# Designing a minibinder for a Chloroflexota dienelactone hydrolase domain

Target sequence: MNITSSLINLEVSDGSMAAFVSRPNDDESHPAMIVIQEIFGVNANIRKITETFAAQGYISVAPDLFHRSGSLLDIPYSEMDTARGLAGSTSPDSLISDLETVVRHLQADPFALQGKLGITGYCFGGRVSFLAATSIQGISAAAVYYGGGIASEGGPLNSAATISAPIIGFFGENDQNPSPDDVDRIANELKSLGKTHEFHSYAGAGHGFMCDDRGSYNEAAANDAWEKTFAFFSDQLA

Starting binder: MSEEERRRELIPMLRELLPMLEEMAGLSPEEFQRRKAEFERRSAFAAQLKNPEDARRWARAARRKLAELQ

Structure prediction before any mutation:
């Protein structure tokens, strides 16, 4: 469908947070989607994902979660240490607070269907999407892509008892973080807590298999994961 | 959420939002930017509006939607 995209600024408690917004170019009501960045920023890849959801009928928002380090930082994929440092400077509390601001913005939108909010995230954003499902009211469904650190000491798996939203997860069998063992621990904990989840692991795929700008791209896994992601959110946010 | 529940929630939201959108639409670009934080305290949706022309577009959309629901 026809879409429109823009940058907005959201007032958070300690400053201003930019967000890339893409939405159907009409006057109809739509479900909403929060799209969480990788460690490289709200870059071309994340903006394309945000626009892809908008073309599927979502009011889609990608917040700049690195805003305290600089507005709309765009870290080259070759600068891994810089990108990991930026992700390491974030805290669960600040991430939750920033995302609650995004939720309030969407709740104030008269064209956003209330109670129809999804979240999706990639790498760092996968962990953040999981964290949001444990801690933020109003998330109706969450997608988690290869989120490292979910099962780690102090990670958001420790708070999984509070999850009420169904979770779909996508992982690479060649990934080191999260490893297949990490993925098993996450799935087993969700199962033991009675939490609705659907996990898919892809032979031959590593970390970052969704990003077609990188050598880690795995087309078969990416195509399958996209198909399952859209079916999941279509079903959950109907 | 049922269609009726949506209408029940949406009509009050639109009625509250519309006067703000109309006020913002009537401002000069300079006044708009100066007062934007004030409007954002009234409704977080104001962050979506970049300029008075945006406010006019959304005011028309809100008016149309409200007429459809009543």
């Amino acid at each position: 469908m026809n879409i429109t995209s823009s940058l907005i600024n959201l007032e958070v408690s300690d400053g201003s947070m930019a967000a890339f917004v893409s939405r159907p170019n009409d006057d109809e009501s739509h479900p909403a989607m929060i799209v969480i960045q990788e460690i490289f920023g709200v870059n071309a890849n994340i903006r394309k994902i945000t626009e892809t959801f908008a073309a599927q009928g979502y009011i889609s928002v990608a917040p700049d979660l690195f805003h305290r380090s600089g507005s709309l930082l765009d870290i080259p994929y070759s600068e891994m240490d810089t990108a990991r440092g930026l992700a390491g400077s974030t805290s669960p509390d600040s991430l939750i607070s920033d995302l609650e601001t995004v939720v309030r913005h969407l709740q104030a939108d008269p064209f956003a269907l209330q109670g129809k909010l999804g979240i999706t995230g990639y790498c760092f954003g996968g962990r953040v999407s999981f964290l949001a499902a444990t801690s933020i009211q109003g998330i109706s469904a969450a997608a988690v892509y290869y989120g490292g650190g979910i099962a780690s000491e102090g990670g958001p798996l420790n708070s999984a008892a509070t999850i009420s939203a169904p979770i779909i997860g996508f992982f690479g069998e060649n990934d080191q973080n999260p490893s297949p063992d990490d993925v098993d621990r996450i799935a087993n904990e969700l199962k033991s807590l009675g939490k609705t989840h659907e996990f898919h692991s892809y032979a031959g795929a590593g970390h970052g298999f969704m990003c077609d700008d990188r050598g880690s791209y795995n087309e078969a896994a990416a195509n399958d994961a996209w198909e399952k992601t859209f079916a999941f959110f279509s079903d959950q946010l109907a | 959420m049922s269609e009726e529940e949506r209408r029940r929630e949406l009509i009050p939201m639109l009625r509250e939002l519309l006067p703000m959108l109309e006020e913002m639409a009537g401002l000069s670009p300079e006044e708009f930017q100066r007062r934007k934080a004030e409007f954002e305290r009234r409704s977080a949706f104001a962050a979506q509006l970049k300029n008075p022309e945006d406010a006019r577009r959304w005011a028309r959309a809100a008016r149309r939607k409200l007429a459809e629901l009543q």

The target is a dienelactone hydrolase domain-containing protein from Chloroflexota, possibly just one domain of it, and the binder is a 70-residue helical miniprotein. The site includes a target helix (R104, H105, A108), the loop after it (D109, P110, F111, A112, Q114), neighboring strands (S6 to L10, V21, R23) and a loop carrying N25 and D27.

All structures here are predicted, and every verdict on binding is computed from them rather than measured. Each mutant is made from, and compared with, the best design so far, called the incumbent.

## 1. E40->H

Problem: Binder E40, in helix 2, lies near the like charge of target E11. What does E40->H do?

Solution: Predicted binding is about the same, so the starting design remains the incumbent. H40 removes the charge pairing and hydrogen-bonds to the backbone of target N9, which suggests that the repulsion costs little.

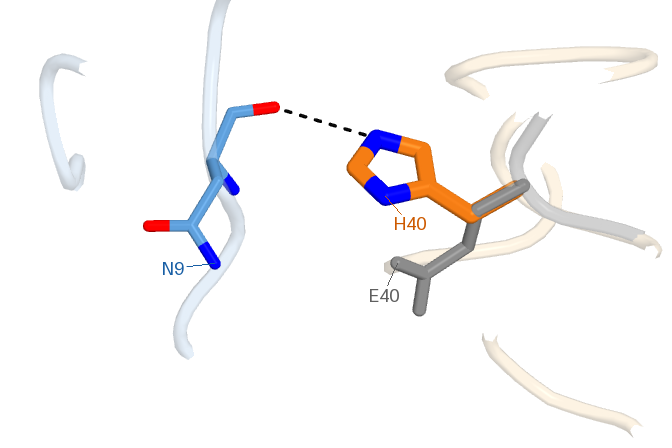
E40->H near target N9, with the old binder laid onto the new pose, the old side chain gray, the new one orange and target residues blue. Here and below, any dashes link polar atoms that lie close in one sampled model; only those that persist from model to model count as bonds in the text.

## 2. M13->E

Problem: Binder M13, in helix 1, rests against target A108 and P110. How does M13->E fare?

Solution: It is strongly disfavored by the calculation and is dropped. E13 finds no lasting partner, probably because a carboxylate prefers water to this nonpolar patch.

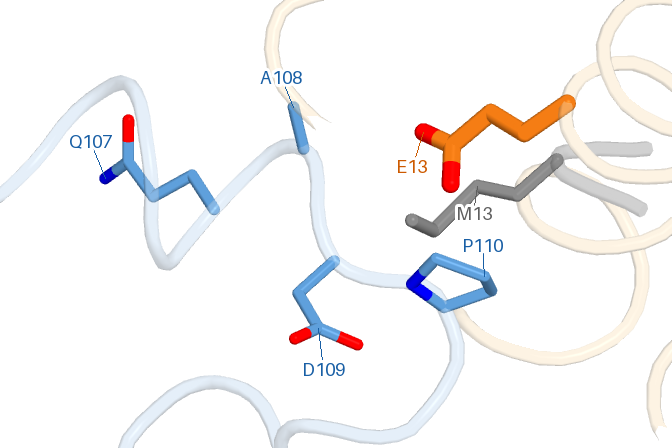
M13->E with target Q107, A108, D109 and P110.

## 3. A61->I

Problem: Binder A61, in helix 4, sits against target D27 and F111. What follows from A61->I?

Solution: The mutant is a poorer predicted binder, and alanine stays. I61 touches the same residues, so the contacts alone do not explain the result. A branched side chain may crowd this spot.

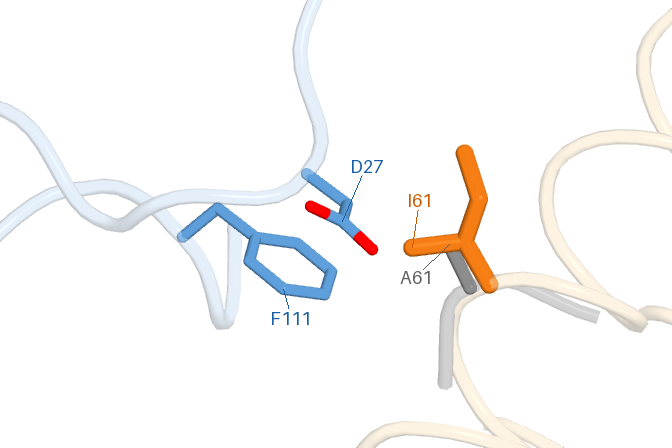
A61->I with target D27 and F111.

## 4. R64->Y

Problem: Binder R64, in helix 4, forms a salt bridge with target D27. How does R64->Y compare?

Solution: Predicted binding is weaker, so arginine is kept. Y64 makes no consistent target contact, and the lost charge pair is the likely cost.

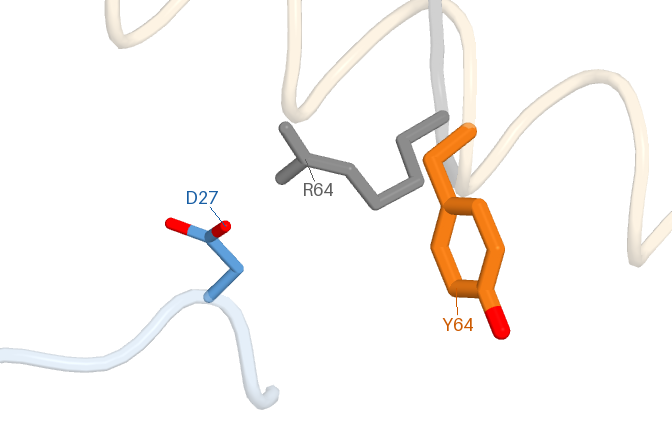
R64->Y with target D27.

## 5. W58->V

Problem: Binder W58, in helix 4, lies against target R23 and F111. What is the effect of W58->V?

Solution: The change is computed to be very unfavorable and is discarded. V58 only grazes target F111, and binder R64 loses its salt bridge to target D27. Valine is hydrophobic but apparently too small to replace the broad indole ring.

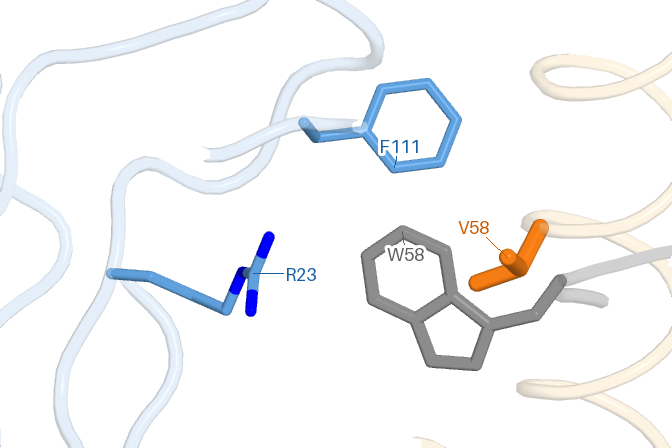
W58->V with target R23 and F111.

## 6. K50->Q

Problem: Binder K50, in a loop, brushes target S6 and L7. What happens with K50->Q?

Solution: The calculation favors this mutant, which becomes the incumbent. Q50 lightly touches target L7 and I8, too little to explain the gain. Removing a positive charge may help, or glutamine may suit the binder's loop.

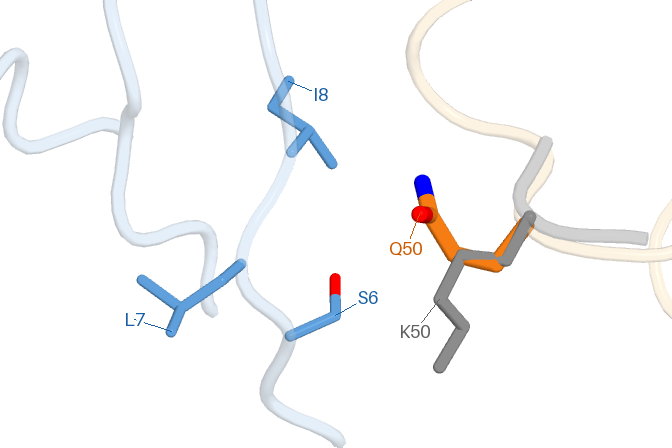
K50->Q with target S6, L7 and I8.

## 7. Q50->F

Problem: Binder Q50 skims target L7 and I8. How does Q50->F perform?

Solution: It is a much poorer predicted binder, so Q50 stays. F50 has no stable contact with the target. Removing lysine's charge is evidently not enough, and this loop position seems to prefer a neutral polar side chain.

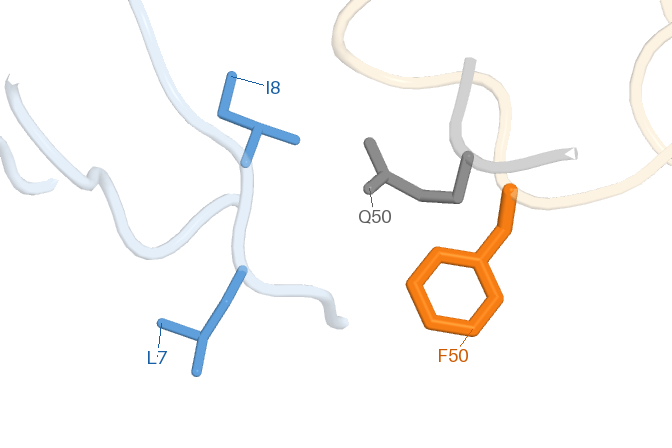
Q50->F with target L7 and I8.

## 8. Q48->H

Problem: Binder Q48, in helix 3, lightly touches target S6, I8, V21, R23 and H105. What comes of Q48->H?

Solution: Predicted binding is much weaker, and the incumbent stands. H48 settles against target V21, while binder A44 loses its backbone hydrogen bond to target H105. A rigid ring may disturb how helix 3 sits.

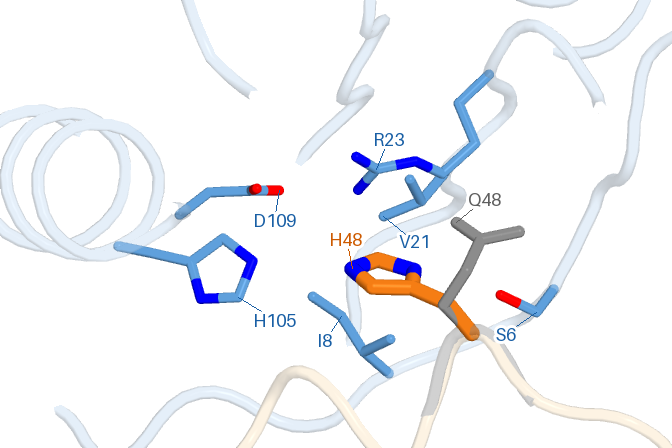
Q48->H with target S6, I8, V21, R23, H105 and D109, the old binder laid onto the new pose.

## 9. W58->E

Problem: Binder W58 contacts target R23 and F111. What does W58->E do?

Solution: The calculation strongly disfavors it, and tryptophan remains. E58 hardly reaches target F111 and forms no salt bridge with target R23, while binder R57 loses its links to target D26 and D27. As with valine, the missing ring surface is the probable cause.

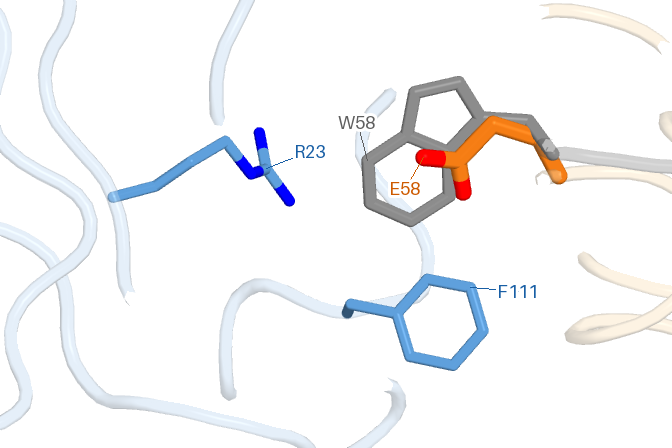
W58->E with target R23 and F111.

## 10. Q48->Y

Problem: Binder Q48 makes glancing contacts between the target's strands and H105. How does Q48->Y fare?

Solution: The change is computed to be unfavorable and is not kept. Y48 presses against target V21, R23 and H105 and hydrogen-bonds to H105. However, the binder shifts and its A44 again loses the backbone hydrogen bond, suggesting that the ring gains contacts at its neighbors' expense.

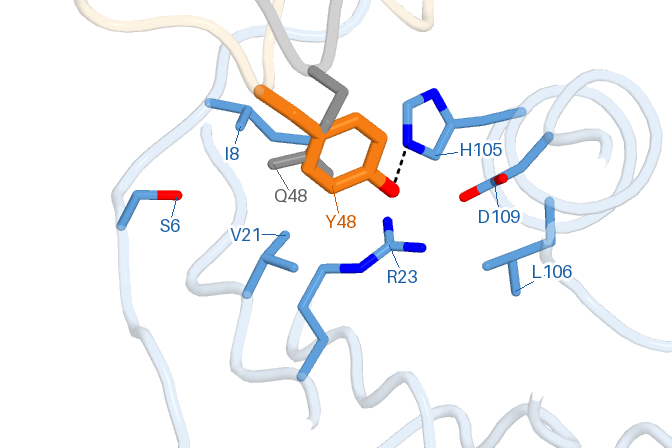
Q48->Y with target S6, I8, V21, R23, H105, L106 and D109.

## 11. Q48->N

Problem: Binder Q48 offers an amide near target R23 and H105. What is the result of Q48->N?

Solution: Predicted binding is essentially unchanged, and the incumbent keeps Q48. N48 hydrogen-bonds to target H105, and binder A44 retains its own bond. The shorter neutral amide seems to fit where the rings do not.

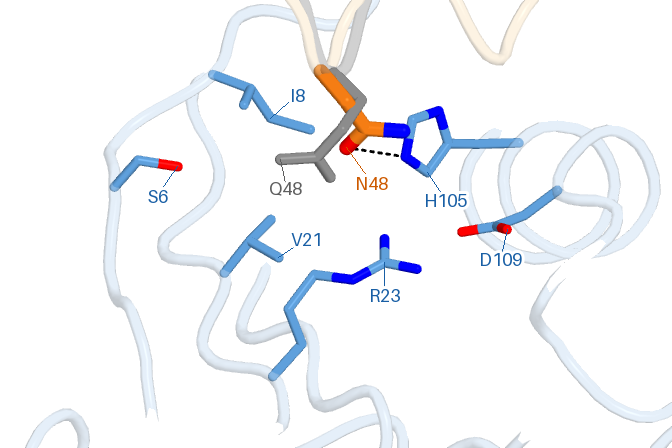
Q48->N with target S6, I8, V21, R23, H105 and D109.

## 12. Q48->K

Problem: Binder Q48 is in light contact with the target's strands, including R23, and with target H105. How does Q48->K compare?

Solution: This mutant is a far poorer predicted binder and is set aside. K48 forms a salt bridge with target D109 and a hydrogen bond with target H105, but sits near the positive target R23. Binder R57 also loses its salt bridge to target D27. That loss and the repulsion plausibly outweigh the new bonds.

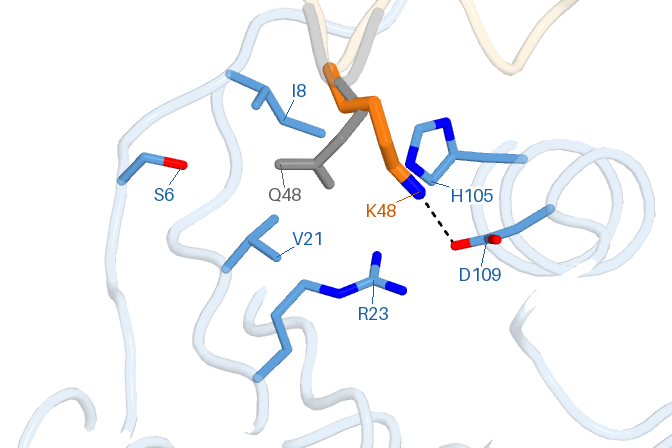
Q48->K with target S6, I8, V21, R23, H105 and D109.

## 13. A44->G

Problem: Binder A44, in helix 3, makes a backbone hydrogen bond to target H105. What follows from A44->G?

Solution: The change is computed to be highly unfavorable, so alanine is retained. G44 only brushes target H105 and A108, and the binder moves. Glycine has the same backbone atoms, but its flexibility may loosen the helix that positions them.

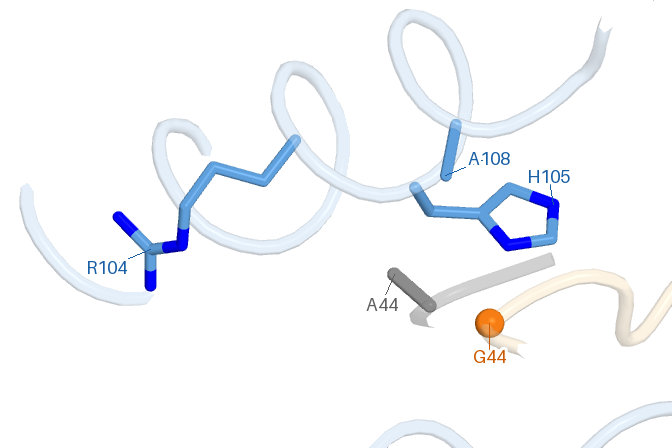
A44->G with target R104, H105 and A108.

## 14. W58->N

Problem: Binder W58 spans target R23 and F111. What happens with W58->N?

Solution: Predicted binding is far weaker, and W58 stays. The mutant has no reliably placed binding mode, so its contacts cannot be interpreted. With nonpolar, acidic and neutral polar replacements all disfavored, the large ring looks like an anchor.

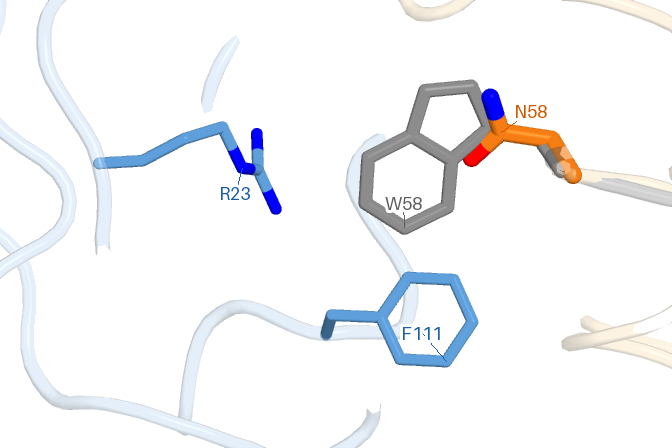
W58->N with target R23 and F111.

## 15. F45->H

Problem: Binder F45, in helix 3, lies against target A108, D109 and P110. What is the effect of F45->H?

Solution: The mutant is a better predicted binder and becomes the incumbent, carrying Q50 forward. H45 hydrogen-bonds to both the backbone and the side chain of target H105, and nestles against H105, A108 and D109. The binder repositions: its A47 and Q48 meet target I8 and its M13 meets target R104, while its L10, M13 and L14 leave target P110. Histidine probably suits this partly polar spot because it keeps a flat ring while adding hydrogen bonds.

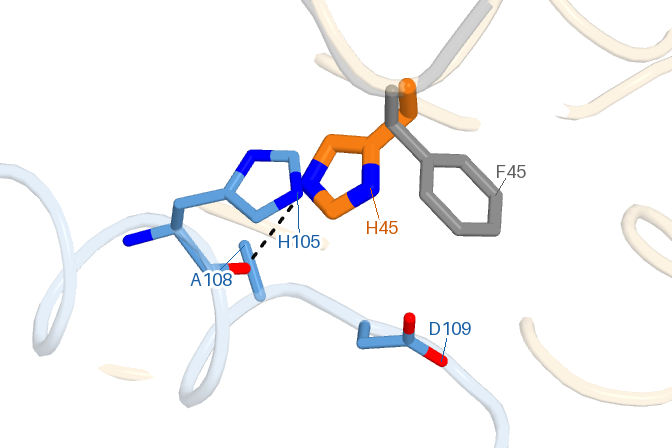
F45->H with target H105, A108 and D109, the old binder laid onto the new pose.

## 16. G26->A

Problem: Binder G26, in helix 1, has no persistent target contact. What does G26->A do?

Solution: The calculation is indifferent, and the incumbent keeps glycine. A26 also stays clear of the target, which likely explains the lack of effect.

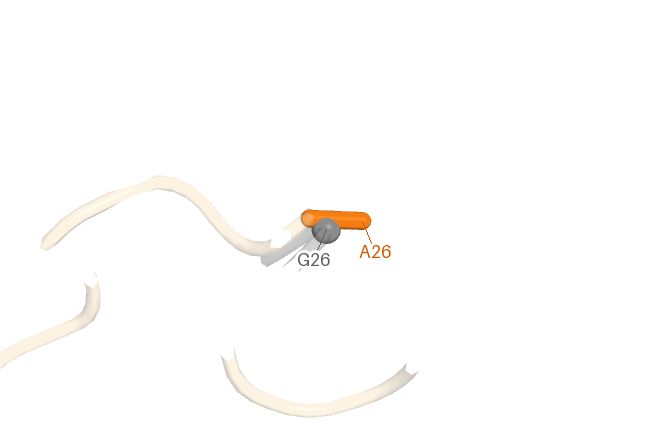
G26->A, with no target residue close enough to be drawn.

## The best design and what the target wants

The best design carries F45->H + K50->Q. It is a far better predicted binder than the start, and its interface is modelled with confidence.

Final sequence: MSEEERRRELIPMLRELLPMLEEMAGLSPEEFQRRKAEFERRSAHAAQLQNPEDARRWARAARRKLAELQ

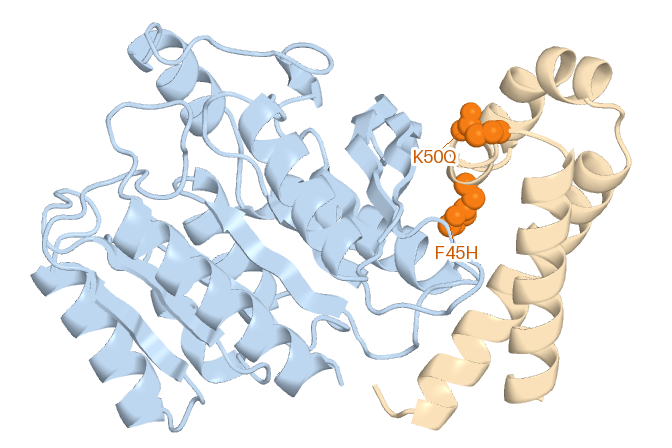
The whole final complex, with the target pale blue, the binder pale orange and the side chains that differ from the start as orange spheres.

The predictions favor a large aromatic anchor at binder position 58, where tryptophan covers target R23, D109, P110 and F111. Along the same binder helix, they prefer small A61 against target P110 and F111, and arginine near target D27. Binder R57 supplies that salt bridge in the final model, while R64 is favored over tyrosine in the earlier pose.

In binder helix 3, they favor histidine at 45 to bond with target H105, alanine at 44 beside target I8, and a neutral amide at 48, where glutamine bonds to target R23. Binder position 13 does better with nonpolar methionine against target A108, and loop position 50 with glutamine.

The calculation argues against shrinking binder W58, enlarging A61, or placing an acid at 13, glycine at 44, a ring or lysine at 48, or phenylalanine at 50. Added contacts alone do not ensure stronger predicted binding, particularly when neighboring bonds are lost.